The surface this nanobody covered lay on a KTSC domain-containing protein from Pontibacillus, and ran from a largely hydrophobic helical face across to the strand and short helix near the N-terminus. All structures and binding effects described here were predicted by computation, and none was measured in the laboratory.

Target sequence: MVQTTQFDQRKWNLKTFDKIGYDHDEKRLYIFYLNGSIVEFSNIEEGMVFQFIVSINKESFVKDTFYRYFLNRVIYKEASLSC

Starting nanobody: QVQLVESGGGLVQAGDSLRLSCAASGRTLSDLAVAWFRQAPGKEREFVAAIIWSTGTTYYADSVRGRFTISKDNAKNTVNLRMNSLKSEDTAIYYCAAFPFLASSPGRVLRDEWYWGQGTQVTVSS

Folding the sequences together gives this model.
């Protein structure tokens, strides 16, 4: 089951996302981007999610830790349906 | 909302032990982590240790792992930090904080609200 946390963008100086989801049983982290995209990261332990939640520079944490060391894929991308 | 009051700080010598307490009041802590942070003069605040209230799961900064132990007391609504083998580098103001960590109920979204205590000074002399 996916558990979620919504961040205050001003508090954390967030520009690209403001919400994460975590599936403890599957060890999958989801980042909900403001542009509507959802990216899944695999093999994420709860302790890593905790380190992320307490980190000062969350944008850098995503780039330098999640993307660098963990398998990831776009699982949803919002597209223009009006042509 | 949540009020946090730290106690137990003081002046000790290197190698000594000290126990900090954080008393919480107000709303339920069930969706929150309760953590200790510290800030030395001229440095940024850094994470020390945390406990997830609902599960009892604990996390430690590498610099304190093996020396510090965090625990909770549900009946007293308190979180304790036992600090062993203290070093001069542990000198700081220690802050208790409560903040959202992963919702306990499916579909619930936690708001990003952090609560801080006033801080308690720990000074470790050589």
């Amino acid at each position: 089951m996916v558990q979620t946390t919504q961040f205050d963008q001003r508090k954390w100086n967030l520009k690209t996302f403001d919400k994460i989801g975590y599936d403890h049983d599957e060890k999958r982290l989801y980042i909900f981007y403001l542009n509507g995209s959802i990216v899944e990261f695999s093999n994420i332990e709860e302790g890593m999610v905790f380190q992320f939640i307490v980190s000062i520079n969350k944008e850098s944490f995503v780039k330098d830790t999640f993307y660098r060391y963990f398998l990831n894929r776009v699982i949803y991308k919002e597209a223009s349906l009006s042509c | 909302q949540v009020q946090l009051v730290e106690s137990g700080g003081g002046l000790v010598q290197a190698g000594d032990s000290l126990r900090l307490s954080c008393a919480a009041s107000g709303r339920t802590l069930s969706d929150l982590a309760v953590a200790w942070f510290r800030q030395a003069p001229g440095k940024e605040r850094e994470f020390v240790a945390a406990i997830i209230w609902s599960t009892g799961t604990t996390y430690y900064a590498d610099s304190v792992r093996g020396r510090f132990t965090i625990s909770k007391d549900n009946a007293k609504n308190t979180v304790n930090l036992r600090m062993n083998s203290l070093k001069s580098e542990d000198t700081a103001i220690y802050y208790c904080a409560a903040f959202p960590f992963l919702a306990s109920s499916p579909g619930r979204v936690l708001r990003d609200e952090w609560y801080w205590g006033q801080g308690t000074q720990v000074t470790v002399s050589s």

Residues are numbered sequentially along each chain, without an antibody numbering scheme. In the starting model, the target's F50 was surrounded by the binder's framework F47, CDR2 residues A50, I52 and Y59, and CDR3 residues F99 and F101. Binder F37 lay against target V54. Further along CDR3, the loop made backbone hydrogen bonds with the target's first strand, and binder D112 and W114 met target K11 and W12. Each round altered the working design, the best up to that point, and was compared with it.

The first round, F99Y+V109I, was predicted to be strongly deleterious. In CDR3, F99 had rested against target F50, I53 and V54, while V109 only grazed target T4 and Q6. The variant could not be docked with confidence, and this round alone could not assign the blame.

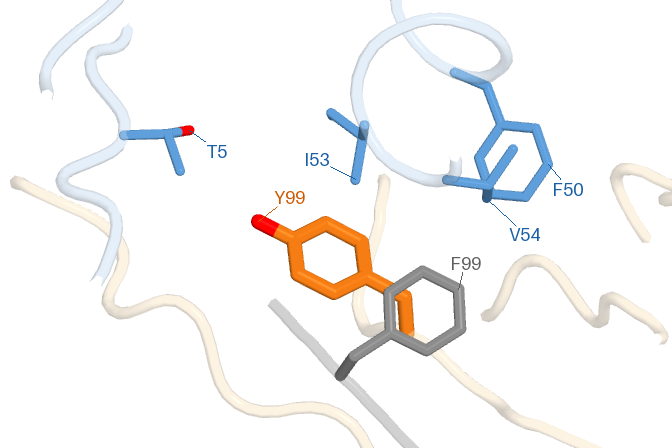
F99Y beside target T5, F50, I53 and V54, with the old side chain gray, the new one orange and target residues blue. Each close-up shows one of several predicted models, with close polar atoms joined by dashes; the text counts only contacts that most of the models share.

F99Y by itself ranked far worse too, again without a reliable pose. Tyrosine adds only a hydroxyl, but the ring faced hydrophobic side chains on the target's helix. Presumably that hydroxyl had no room, or would have been buried without a hydrogen-bonding partner.

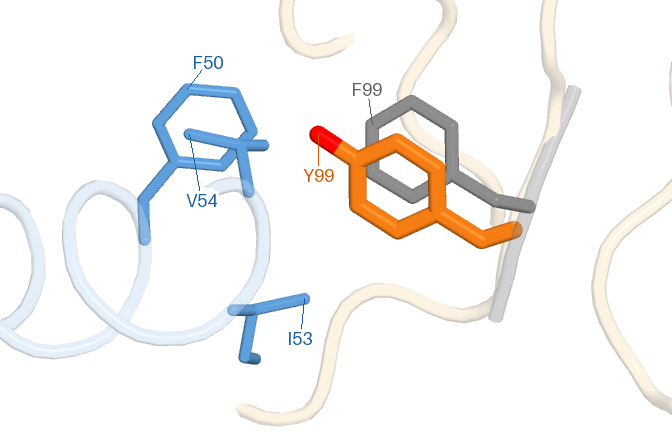
F99Y with target F50, I53 and V54.

S104N was predicted to be neutral and was not kept. This CDR3 serine had just brushed target Q3, and the asparagine found no consistent partner, so there seemed little to lose or gain.

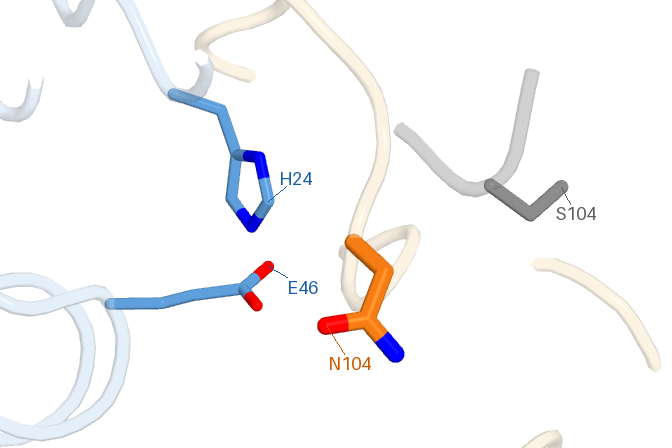
S104N with target H24 and E46, the old binder superposed on the new pose.

F99Y+R111P came out far behind in the prediction, with no dependable placement. R111, in CDR3, had been in marginal contact with target Q6. Proline might have constrained the loop, but F99Y alone had been enough for such a loss, so little was learned about position 111.

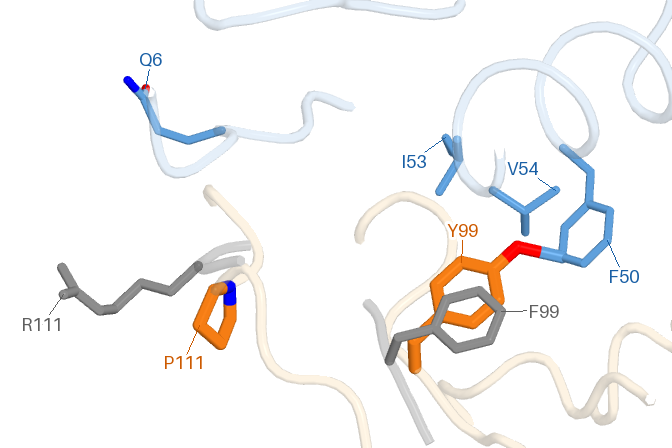
F99Y+R111P with target Q6, F50, I53 and V54.

With A103S the ranking hardly moved, and the alanine stayed. Both residues formed a backbone hydrogen bond to target Q3, an interaction that needs no particular side chain. Neighboring binder L102 gained contact with target V49, to no evident benefit.

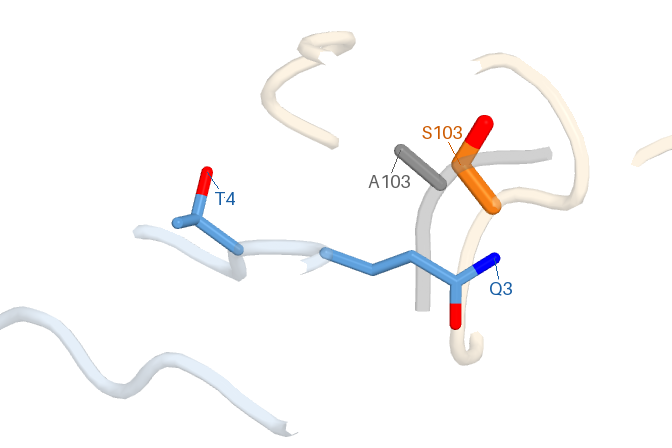
A103S with target Q3 and T4.

F101Y was predicted to boost binding and entered the working design. This CDR3 phenylalanine had lain against target E46, V49, F50 and I53. Tyrosine kept all but V49 and added a hydrogen bond to E46. The hydroxyl so costly at position 99 here had a carboxylate within reach, which probably explained the difference.

The loop also readjusted. Binder L102 gained target V49 and I53, and the backbone of binder A103 switched from target Q3 to T4. Binder P106 left target M1, and binder L110 lost its backbone pairing with target Q6.

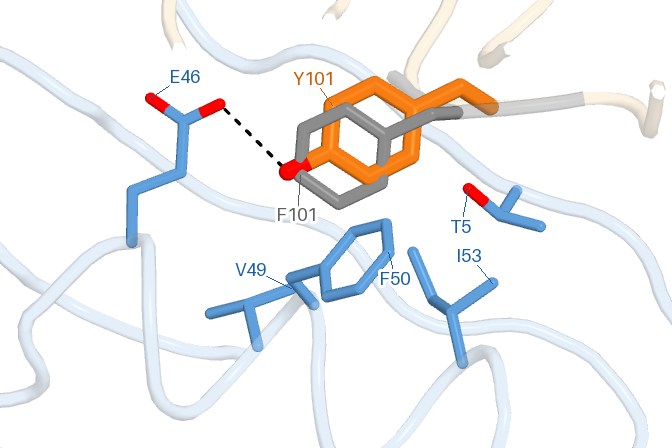
F101Y with target T5, E46, V49, F50 and I53.

A103R+E113D, both in CDR3, was computed to be unfavorable. The arginine traded alanine's backbone pairing with target T4 for a backbone bond to Q3, and the shorter aspartate lost glutamate's faint contact with target K11. The pose shifted, bringing binder A33, F37 and F47 onto target F50, I56 and V54, respectively, while binder Y101 lost target I53, L102 lost Y22 and D112 lost its packing with D8. A bulky arginine may have displaced the loop, but neither replacement was tested alone.

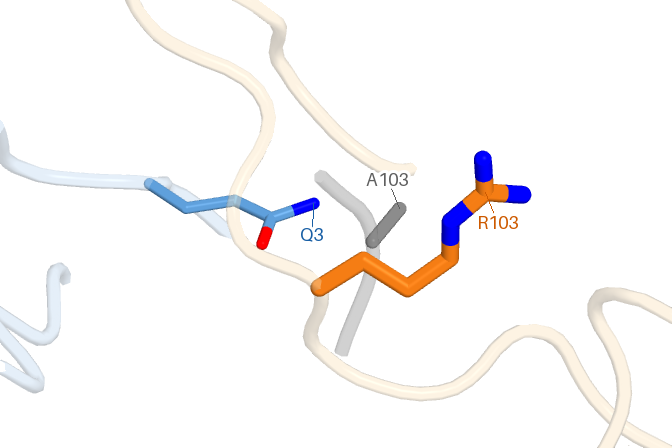
A103R with target Q3, the old binder superposed on the new pose.

Y101V+E113G ranked much worse, and no trustworthy complex emerged. Valine could offer neither the ring that had covered target F50 and I53 nor the hydroxyl that had bonded to E46. That seemed the likelier cause, since binder E113 scarcely reached target K11, though glycine could also have loosened the loop.

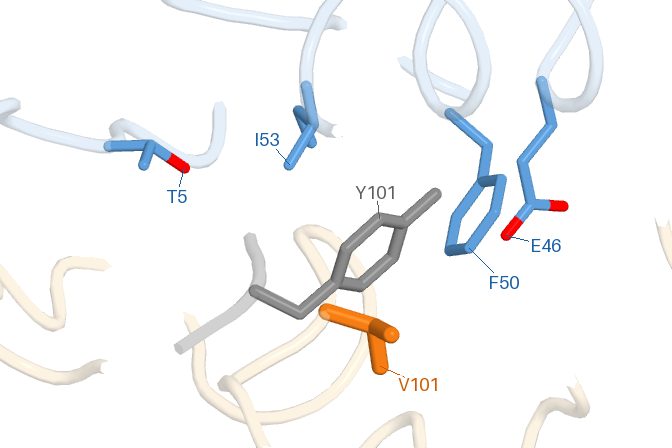
Y101V with target T5, E46, F50 and I53.

F99Y, now in the design carrying Y101, was predicted to diminish binding sharply. The phenylalanine had been seated against target F50 and V54, and tyrosine again left the pose uncertain. The nearby change had evidently made this site no more hospitable to a hydroxyl.

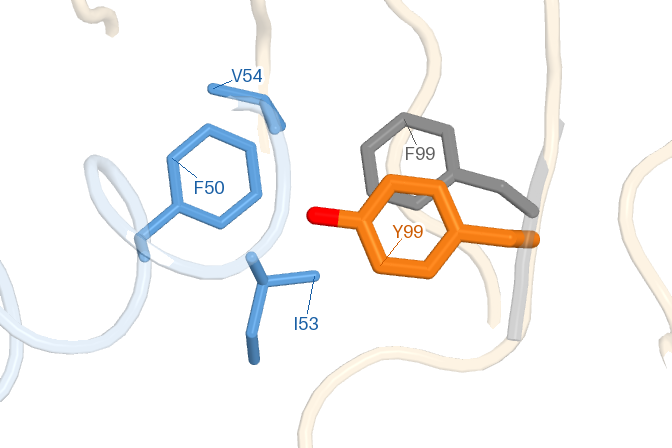
F99Y with target F50, I53 and V54.

I52R+W114F came out behind in the prediction. In CDR2, arginine gave up isoleucine's contact with target F50 and hydrogen-bonded to Q3, while in CDR3 the smaller phenylalanine still met target W12 and V54, as tryptophan had. Binder A33 gained target F50, P106 regained M1, and L102 made a backbone bond to T5 but lost V49. A charge beside the hydrophobic patch or a smaller ring at 114 could each have been costly, and the round did not separate them.

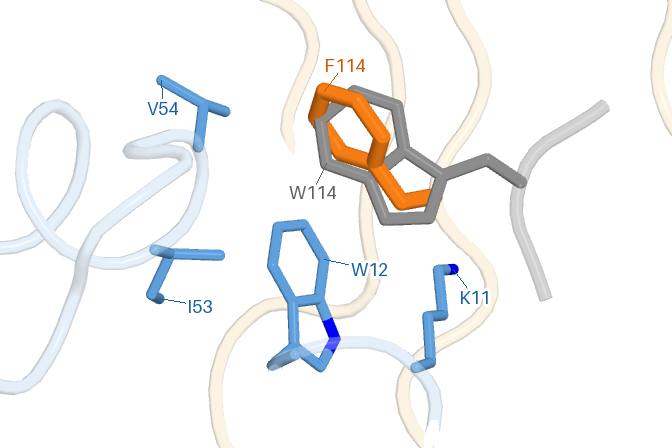
W114F with target K11, W12, I53 and V54.

S104T made no appreciable difference to the prediction and was dropped. Serine had skimmed target M1 and Q3, and threonine skimmed only Q3. Like the asparagine before it, this suggested a peripheral position that tolerated small polar residues.

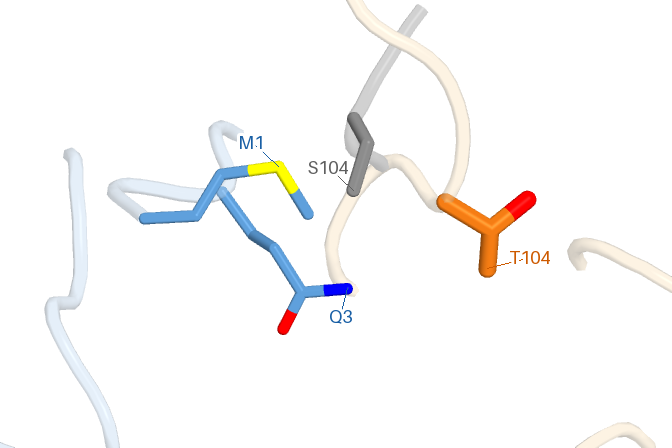
S104T with target M1 and Q3.

For Y59V the computed effect was severely unfavorable, with no credible docking. This CDR2 tyrosine had hydrogen-bonded to target E46 and lain over G47 and F50. Glycine leaves a helix surface open for a flat ring to approach closely, and a short, branched valine probably could not cover that spot, nor could it supply the hydrogen bond.

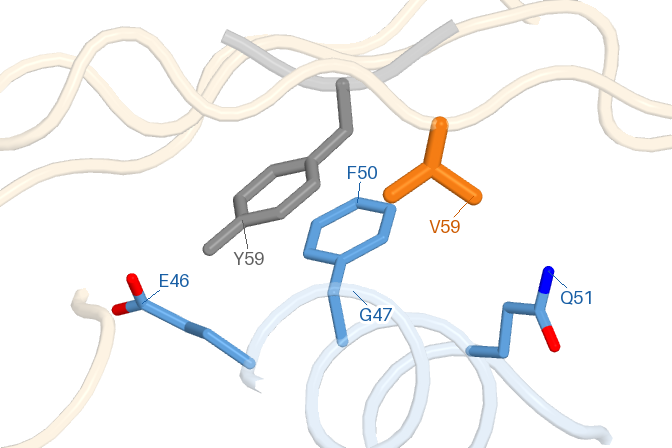
Y59V with target E46, G47, F50 and Q51.

I52V ranked about level with the working design, which kept its isoleucine. The shorter side chain withdrew from target F50 and came only fleetingly near E46. Apparently this contact with F50 was dispensable, so its loss alone was unlikely to explain the result for I52R+W114F.

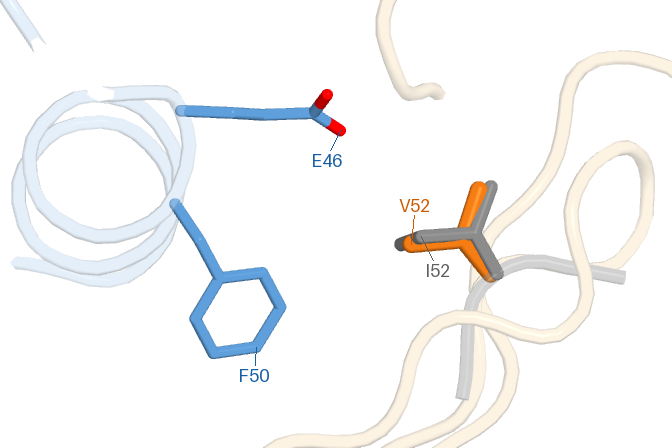
I52V with target E46 and F50.

A103G+V109I was predicted to be beneficial, and both replacements were carried forward. Glycine lost alanine's backbone pairing with target T4 and just approached E46. Isoleucine reached lightly toward target Q3, T4 and T5, where valine had made no lasting contact in the working design. As the pose moved, binder A33 in CDR1 met target F50, binder F37 reached I56, and binder F47 slid from F50 to V54, while binder L102 left target Q3 and Y22.

A more flexible loop and a larger hydrophobic side chain may have allowed a better fit, but neither could be credited alone. The same gains at A33, F37 and F47 had accompanied the unfavorable A103R+E113D, so they were not a sufficient explanation.

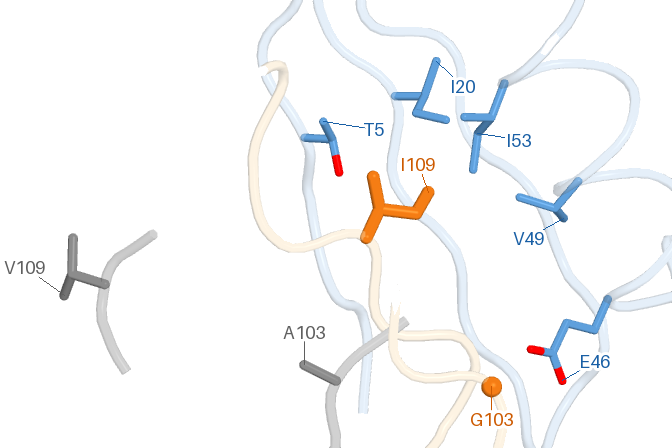
A103G+V109I with target T5, I20, E46, V49 and I53, the old binder superposed on the new pose.

F99E was predicted to be highly deleterious and gave no convincing pose. It removed the ring facing target F50, I53 and V54 and put a carboxylate in its place. Burying a charge there would be expensive, and together with the tyrosine results this pointed to a site that excluded polar groups.

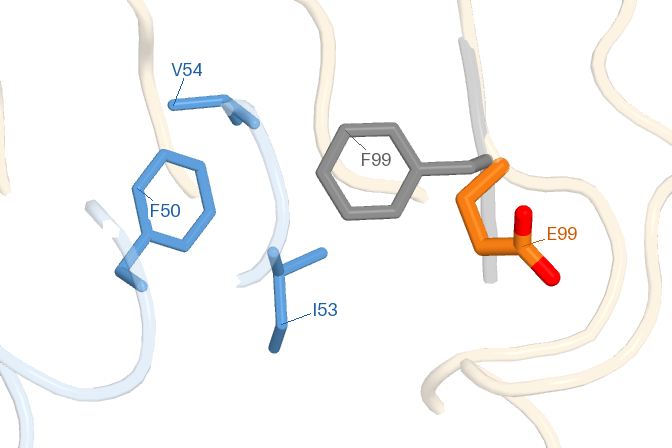
F99E with target F50, I53 and V54, the variant superposed on the earlier design's pose.

R108I came out ahead in the prediction and joined the working design. This CDR3 arginine had made only glancing contact with target Q3, whereas isoleucine settled against it. Glutamine has nonpolar carbons beneath its amide, and a compact hydrophobic side chain plausibly covered them better than a long, mobile, charged one.

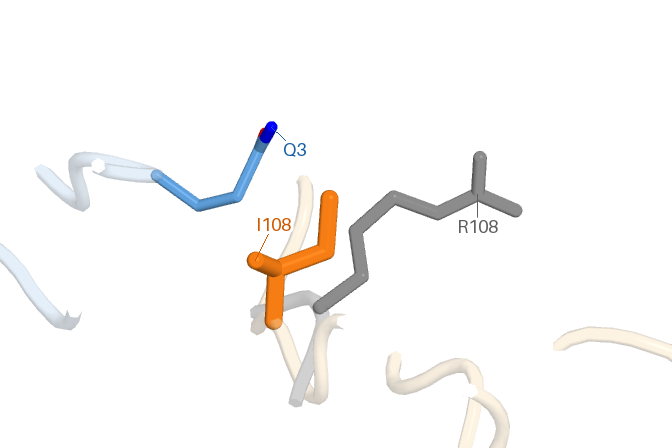
R108I with target Q3.

F99Y+D112V ranked far worse, and the complex could not be modelled reliably. Binder D112 had formed a salt bridge with target K11, hydrogen-bonded to K11, W12 and the backbone of D8, and nestled against F7 and W12. Valine could not reproduce those side-chain polar interactions, but with F99Y also present, the cost of losing the aspartate remained unknown.

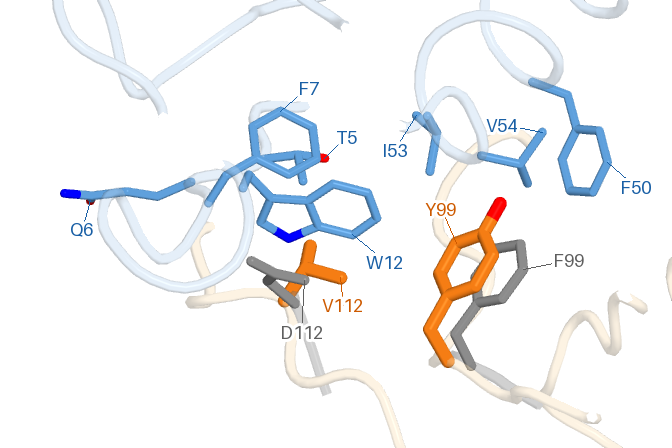
F99Y+D112V with target T5, Q6, F7, W12, F50, I53 and V54.

The best design overall carried F101Y+A103G+R108I+V109I, all in CDR3. It ranked far better than the start, and its predicted interface was moderately confident.

Final nanobody: QVQLVESGGGLVQAGDSLRLSCAASGRTLSDLAVAWFRQAPGKEREFVAAIIWSTGTTYYADSVRGRFTISKDNAKNTVNLRMNSLKSEDTAIYYCAAFPYLGSSPGIILRDEWYWGQGTQVTVSS

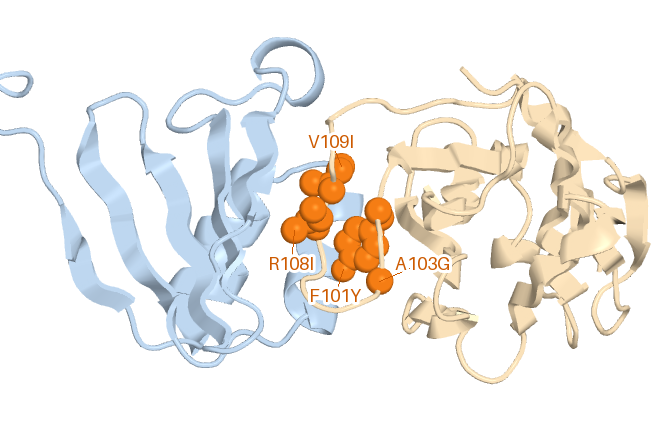
The final complex, with the target pale blue, the binder pale orange and the side chains that differ from the start as orange spheres.

In this model, binder I109 lay against target T5 and I53 and made a backbone bond to T5, and framework E44 hydrogen-bonded to target N57. Binder Y59 still covered target G47 and F50, though it no longer bonded to E46.

What the predictions favored, above all, was hydrophobic and aromatic cover for the target's F50, I53 and V54. That meant phenylalanine at binder position 99, tyrosine at 101 with its hydroxyl reaching target E46, and tyrosine at 59 over target G47. Along the target's first strand they favored isoleucine at 108 and, as a pair, glycine at 103 with isoleucine at 109. Binder D112 and W114 consistently engaged the region around target K11 and W12, which argued for keeping an acid and a large aromatic there, although neither was changed alone. Small polar residues at 104 and valine at 52 were tolerated. The changes to avoid, by these predictions, were a hydroxyl or charge at 99, a small side chain at 59 and probably at 101, and, less certainly, arginine at 52 or 103.